# Mutating a nanobody against acylphosphatase

Our starting design was a 119-residue nanobody that rested its three CDR loops and part of its framework against helices and neighbouring loops of an acylphosphatase from Lactobacillaceae. Every structure and binding effect we will discuss was computed, and none was measured.

The target sequence: MRKEIYLYGDTSFGGAKYFAQQNAMTLNLTGLSKKDKEKIIIEVQGPESTLDKYLKKVSKGSPFFKVTKVESKDIDEVSKEKTFAIK

The starting nanobody: EVQLVESGGGLVQPGGSLRLSCAASGRTSGILITGWFRQAPGQEREFVALIIMADGSTDYSDSAKGRFTISRDNAKNTVYLQMNSLKPEDTGVYFCAADVRLPEIQDYWGQGTQVTVSS

Predicted complex (target, then binder):
Amino acid sequence: MRKEIYLYGDTSFGGAKYFAQQNAMTLNLTGLSKKDKEKIIIEVQGPESTLDKYLKKVSKGSPFFKVTKVESKDIDEVSKEKTFAIK
Amino acid sequence: EVQLVESGGGLVQPGGSLRLSCAASGRTSGILITGWFRQAPGQEREFVALIIMADGSTDYSDSAKGRFTISRDNAKNTVYLQMNSLKPEDTGVYFCAADVRLPEIQDYWGQGTQVTVSS
Repeated sequence: MRKEIYLYGDTSFGGAKYFAQQNAMTLNLTGLSKKDKEKIIIEVQGPESTLDKYLKKVSKGSPFFKVTKVESKDIDEVSKEKTFAIK
Repeated sequence: EVQLVESGGGLVQPGGSLRLSCAASGRTSGILITGWFRQAPGQEREFVALIIMADGSTDYSDSAKGRFTISRDNAKNTVYLQMNSLKPEDTGVYFCAADVRLPEIQDYWGQGTQVTVSS
């Protein structure tokens, strides 16, 4: 399963992309994160139950990214993805 | 649970240097990102620097770049902020903060250490 997640908040420093990546890596999820104006775009792939835990964690934010709004949707899987990249 | 304790604050003249320490205790192996924030009276906390615990990668605010260095000593579970070329506008309470892996979902903050830069 793959999800596209938008985390809205202050993207003026790089904490949000690292926050997204590091939490995905500890769950063995693959995907990418990238900054787009006032949001971080996450694509994350793995088992549905693990993606649900990931979504709950990142929706809470952290000291390094105050999340003001969250949007998510299911998207098509990417075959043979092995990493979580910061774009 | 993780606890963070800052130390090393003090009074320093403009142009001087100070090194802050953030000592972590508890389940420290789960810490993903450690960083520093500061707060001047009447202002919101602002980001200063962060370090990625897995690989040592760092990021800095514009005001910190070139003057401040964040570093770590994993054997001591401590993160440092070396502050050089200090200016009066660097005055404030400096807070250590952490993001911790699941199952932890809450924010972790230290109590703060005062830094005062004045002649």

Numbering runs sequentially along each chain, without an antibody scheme. The binder's CDR1 and CDR2 met the target around Tyr18 and Gln22, while its framework lay against target Phe13, Pro63 and Phe64. CDR3 reached from the target's Ser62–Phe64 loop across to its Asn23, Thr26 and Lys57. Each candidate was built on the best design so far, which we will call the working design.

## 1. V100M and D107S

We began in CDR3, where Val100 made a backbone hydrogen bond to target Lys57, and Asp107 lay against target Ser62 and Pro63. Next to the working design, this candidate was predicted to bind far worse.

Met100 kept the backbone bond, but Ser107 lost target Ser62, and hydrogen bonds to target Asn23 and Thr26 disappeared elsewhere. Either mutation may have unsettled the loop.

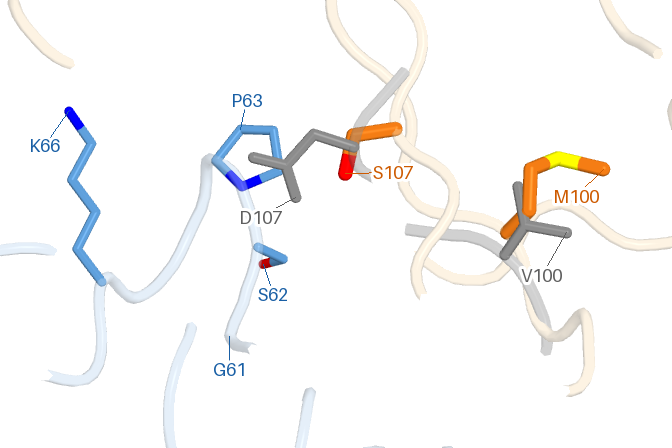
D107S and V100M near target Ser62 and Pro63, with old side chains in gray, new ones in orange and target residues in blue. The close-ups each come from a single predicted structure, whose polar contacts are dashed; the text counts only contacts that most of the models share.

## 2. T34V and R101N

The binder's Thr34 only grazed target Phe64, while Arg101 touched target Thr26 and hydrogen-bonded to its backbone. Once both mutations were introduced, the predicted interaction remained about as strong, and we kept the starting design.

Val34 stayed peripheral, and Asn101 still touched Thr26 without the hydrogen bond. Binder Glu104 also lost its bond to target Lys57, so neither bond seemed essential here.

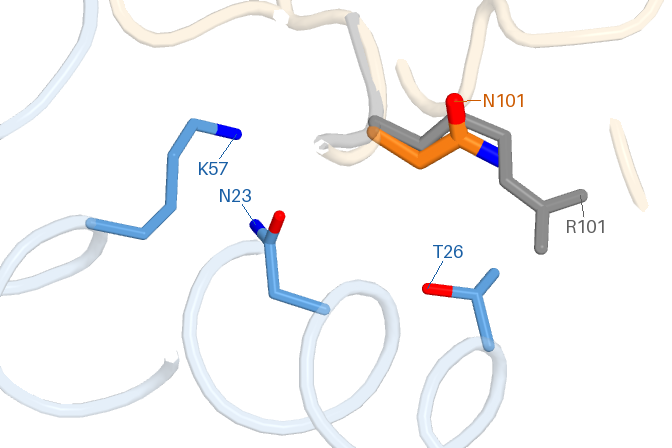
R101N with target Asn23, Thr26 and Lys57.

## 3. A98M and L102F

In CDR3, Ala98 skimmed target Pro63 and Phe64, and Leu102 rested on target Leu27, Lys53 and Lys57. This candidate's computed binding was stronger than the working design's, so both mutations were carried forward.

Met98 remained marginal, and Phe102 kept only Lys53. Binder Leu50 gained target Tyr18, while binder Arg101 lost its hydrogen bond. The larger side chains may have steadied CDR3, but the contacts do not clearly explain the gain.

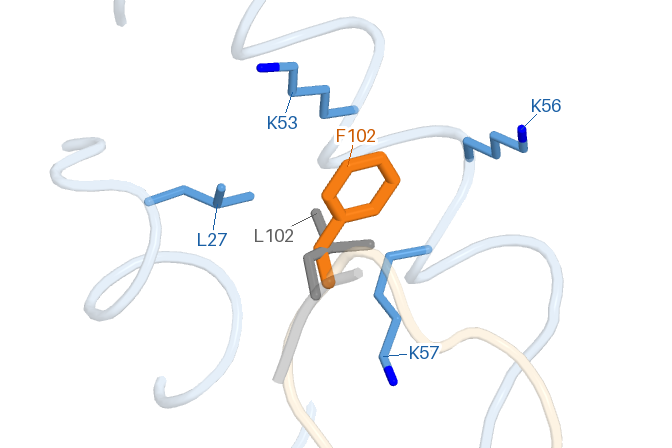
L102F with target Leu27, Lys53, Lys56 and Lys57.

## 4. G35L and L50T

The binder's Gly35 scarcely reached target Phe64, whereas Leu50 packed against both that ring and target Tyr18. Compared with the working design, this candidate was expected to bind far more weakly.

No reliable pose emerged, so we can only infer why. Leucine may have crowded the space glycine left free, or threonine may have covered the rings poorly.

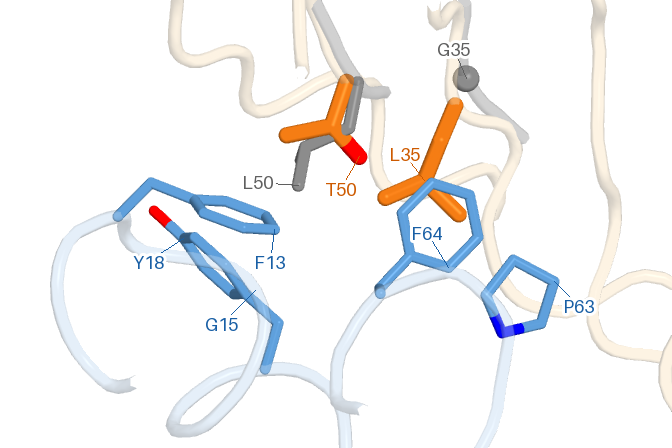
L50T and G35L, laid onto the earlier design's pose, near target Tyr18 and Phe64.

## 5. D99E and F102L

Now consider binder Asp99. It touched target Phe19, Ser62 and Phe64, hydrogen-bonded to Asn23 and formed a salt bridge with Lys57. Binder Phe102 leaned on target Lys53. With these mutations in place, the modelled interaction weakened sharply.

The pose shifted. Glu99 hydrogen-bonded to Ser62 and kept Phe64 but lost its other partners, and Leu102 found no stable contact. Glutamate preserves the charge, so its extra length may have spoiled the fit, though the return to leucine could have contributed.

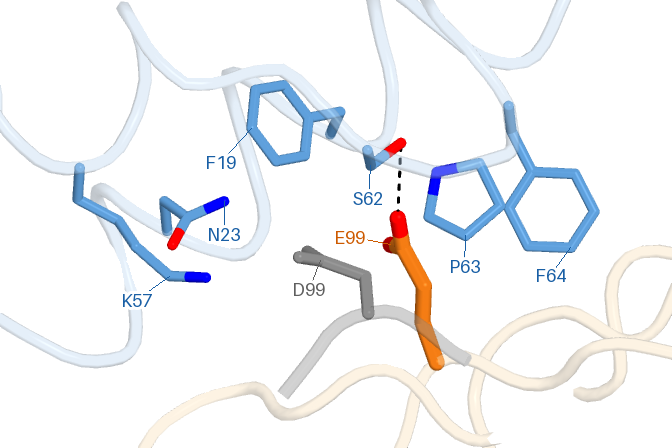
D99E among target Phe19, Asn23, Lys57, Ser62 and Phe64.

## 6. L32V and D99L

In CDR1, Leu32 lay along target Gln22, Asn23 and Thr26, while CDR3's Asp99 linked target Asn23 and Lys57. Predicted binding for this candidate fell far below that of the working design.

In a shifted pose, Val32 reached only Gln22. Leu99 packed against target Phe19 and Phe64 but could offer neither hydrogen bond nor salt bridge, which probably accounted for some of the loss.

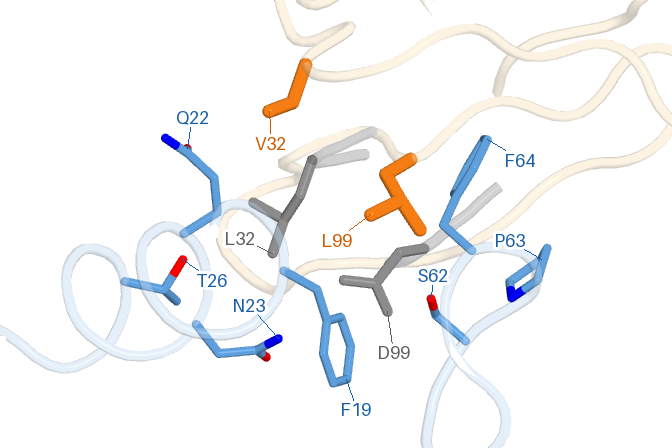
D99L and L32V with target Phe19, Gln22, Asn23 and Phe64.

## 7. I33W and D107M

The binder's Ile33 sat against target Tyr18 and Phe64, and its Asp107 against target Ser62 and Pro63. Beside the working design, this candidate was predicted to bind much less well.

It could not be placed with confidence. Tryptophan may have been too bulky for the aromatic patch, and methionine removed a charge beside the target loop.

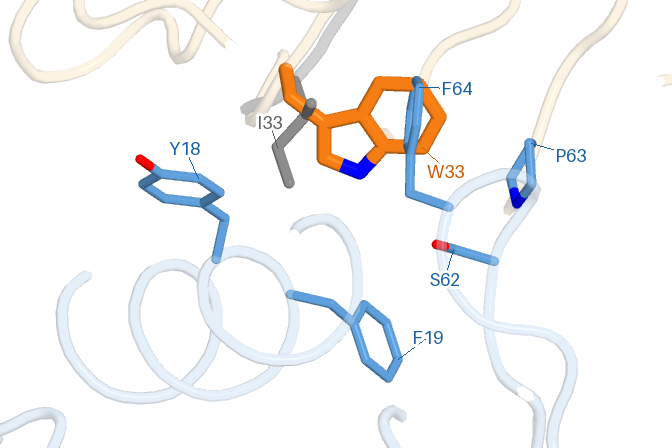
I33W, laid onto the earlier design's pose, near target Tyr18, Phe19 and Phe64.

## 8. I33V and L50T

Binder residues Ile33 and Leu50 shared two target partners, Tyr18 and Phe64. Once both were mutated, the computed interaction became far weaker.

The pose was uncertain. Both replacements are smaller, and threonine is more polar, so together they plausibly thinned the hydrophobic cover over those rings.

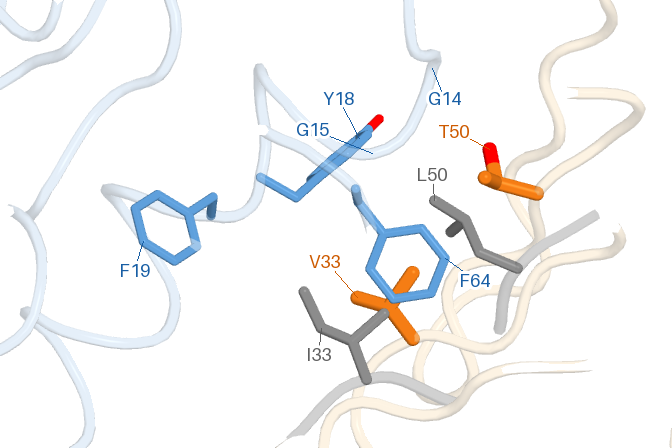
L50T and I33V with target Tyr18, Phe19 and Phe64.

## 9. I52W and A97N

Here the binder's Ile52 touched target Tyr18 and Gln22, and its Ala97 met target Pro63. This candidate's expected binding was much weaker than the working design's.

We had no dependable pose to inspect. Both side chains grew, so crowding is one possibility, and asparagine's amide may also have suited the nonpolar proline ring poorly.

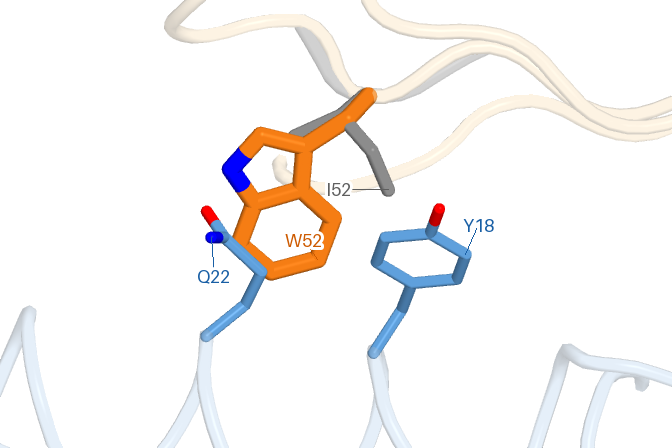
I52W, laid onto the earlier design's pose, beside target Tyr18 and Gln22.

## 10. D99E and D107E

Of these two binder aspartates, Asp99 held target Asn23 and Lys57, and Asp107 touched target Ser62 and Pro63. Relative to the working design, the candidate was modelled as binding far worse.

The pose moved, Glu99 again lost both partners, and Glu107 kept only Pro63. Since the charges were unchanged, side-chain length was the likely problem.

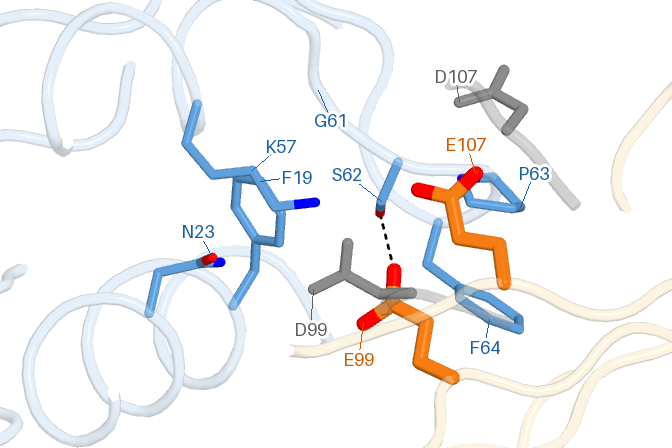
D99E and D107E with target Asn23, Lys57, Ser62 and Pro63.

## 11. M98F and D107V

Staying in CDR3, Met98 brushed target Pro63 and Phe64, while Asp107 rested on target Ser62 and Pro63. After these mutations, the predicted interaction weakened greatly.

No trustworthy pose was available to explain it. A rigid ring or a branched valine might have distorted CDR3. Every replacement of Asp107 fared badly, though always alongside another mutation.

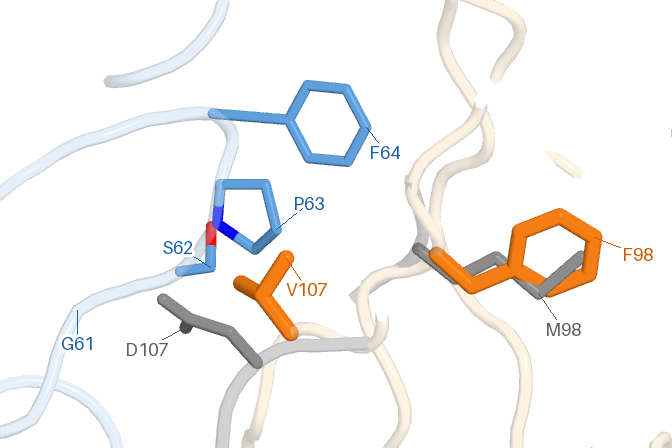
D107V and M98F, laid onto the earlier design's pose, near target Ser62, Pro63 and Phe64.

## 12. D99Y and R101E

The binder's Asp99 bonded to target Asn23 and paired with target Lys57, while its Arg101 touched target Thr26. For this candidate, computed binding was far weaker than for the working design.

Tyr99 kept the packing and the hydrogen bond, and Glu101 still touched Thr26. However, Lys57 lost both the salt bridge and its bond to binder Val100. This suggests that the charge pair mattered, although the charge reversal at binder position 101 may also have hurt.

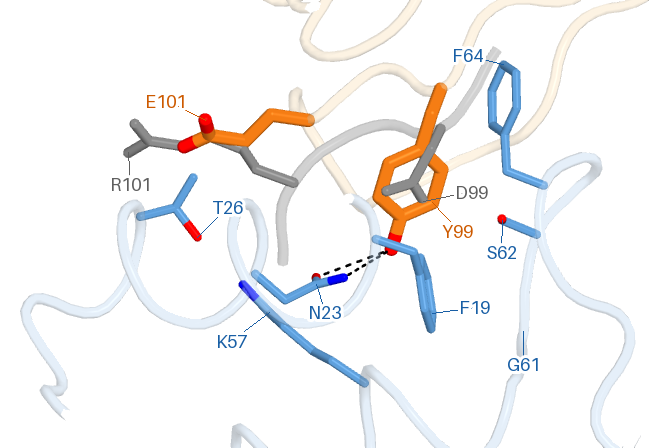
D99Y and R101E with target Phe19, Asn23, Thr26 and Lys57.

## 13. I52L and Y108F

In the binder, Ile52 lay against target Tyr18 and Gln22, and Tyr108 hardly reached target Pro63. Next to the working design, this candidate was predicted to bind better, and both mutations were carried forward.

Leu52 kept both partners, and Phe108 stayed peripheral. Nearby, binder Ile33 gained Gln22 and binder Asp59 gained Tyr18. Leucine's different branching may have let the nanobody settle against the helix, but we cannot credit either mutation alone.

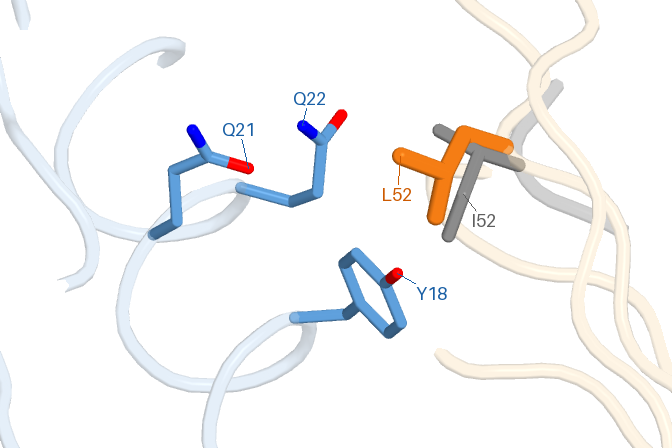
I52L with target Tyr18, Gln21 and Gln22.

## 14. A97S and D99S

Back in CDR3, Ala97 touched target Pro63, and Asp99 joined target Asn23 and Lys57. Once the serines were introduced, the modelled interaction weakened severely.

The pose shifted, leaving both serines with only glancing contacts. Serine at position 99 was probably too short, and it lacked the charge for Lys57.

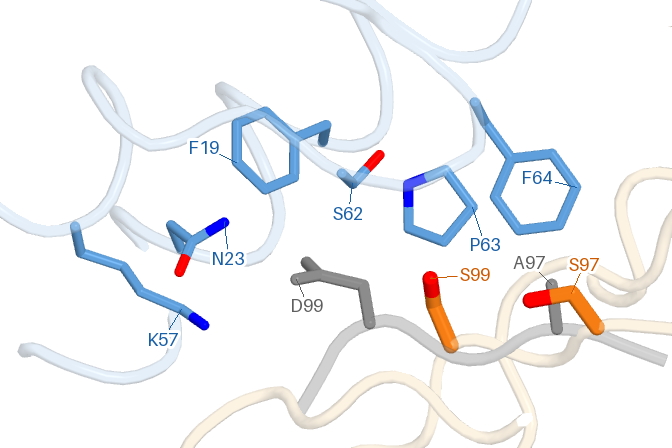
D99S and A97S with target Asn23, Lys57, Pro63 and Phe64.

## 15. F102L and E104G

The binder's Phe102 rested on target Lys53, and its Glu104 made a backbone hydrogen bond to target Lys57. This candidate's predicted binding was weaker than that of the working design.

Neither new residue held a lasting contact, and binder Ile105 lost target Lys60. Glycine may have loosened the loop, while leucine may have fitted Lys53 less well than the ring did.

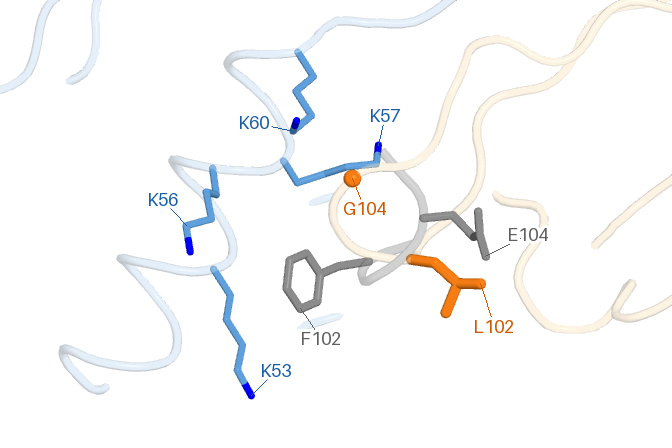
F102L and E104G with target Lys53, Lys57 and Lys60.

## 16. L52S and A97F

Binder Leu52 covered target Tyr18 and Gln22, and binder Ala97 sat against target Pro63. Set against the working design, this candidate was expected to bind far worse.

Its placement was unresolved. Serine may have given up useful packing on the helix, or phenylalanine may have collided with the proline.

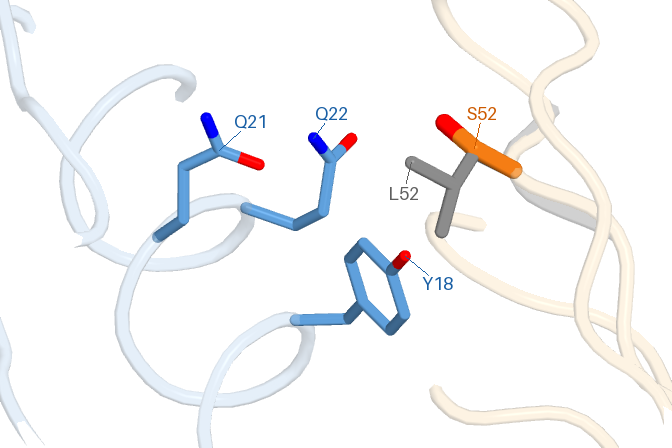
L52S, laid onto the earlier design's pose, beside target Tyr18, Gln21 and Gln22.

## What this target wants from a binder

The best design was candidate 13, carrying I52L, A98M, L102F and Y108F. It was predicted to bind better than the start, with a confidently modelled interface.

Its sequence: EVQLVESGGGLVQPGGSLRLSCAASGRTSGILITGWFRQAPGQEREFVALILMADGSTDYSDSAKGRFTISRDNAKNTVYLQMNSLKPEDTGVYFCAMDVRFPEIQDFWGQGTQVTVSS

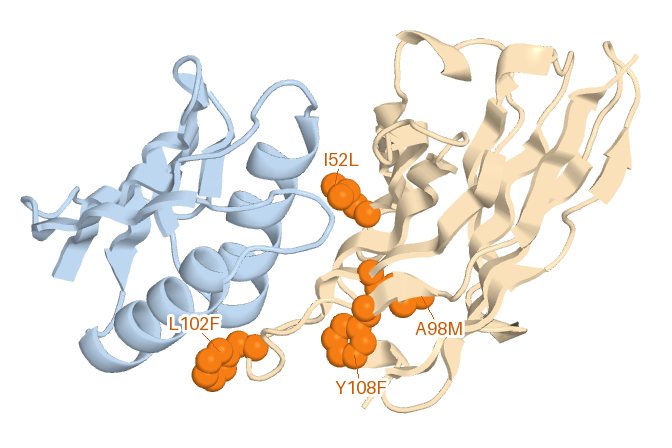
The whole final complex, with the target in pale blue, the binder in pale orange and side chains that differ from the start as orange spheres.

So what should we take away? Mutations came in pairs, so lessons about single positions remain inferences. The predictions favored medium-sized hydrophobic side chains at binder positions 32, 33, 50 and 52, which together covered target Tyr18, Gln22 and Phe64. Candidates that shrank these or introduced tryptophan fared poorly. Target Pro63 was met by the binder's small Ala97 and by framework Phe37 and Trp109, two aromatics that were never varied.

In CDR3, the predictions favored Asp99, short and negatively charged, between target Asn23 and Lys57. Candidates with glutamate, leucine, tyrosine or serine there all fell far behind. They also favored keeping binder Asp107 beside the target loop and Phe102 on target Lys53, while binder positions 34 and 101 tolerated valine and asparagine together.

For predicted binding, then, the things to avoid were added bulk at binder positions 35 and 97, polar replacements in the hydrophobic patch, possibly glycine at binder position 104, and changes to the length or charge of the binder's Asp99.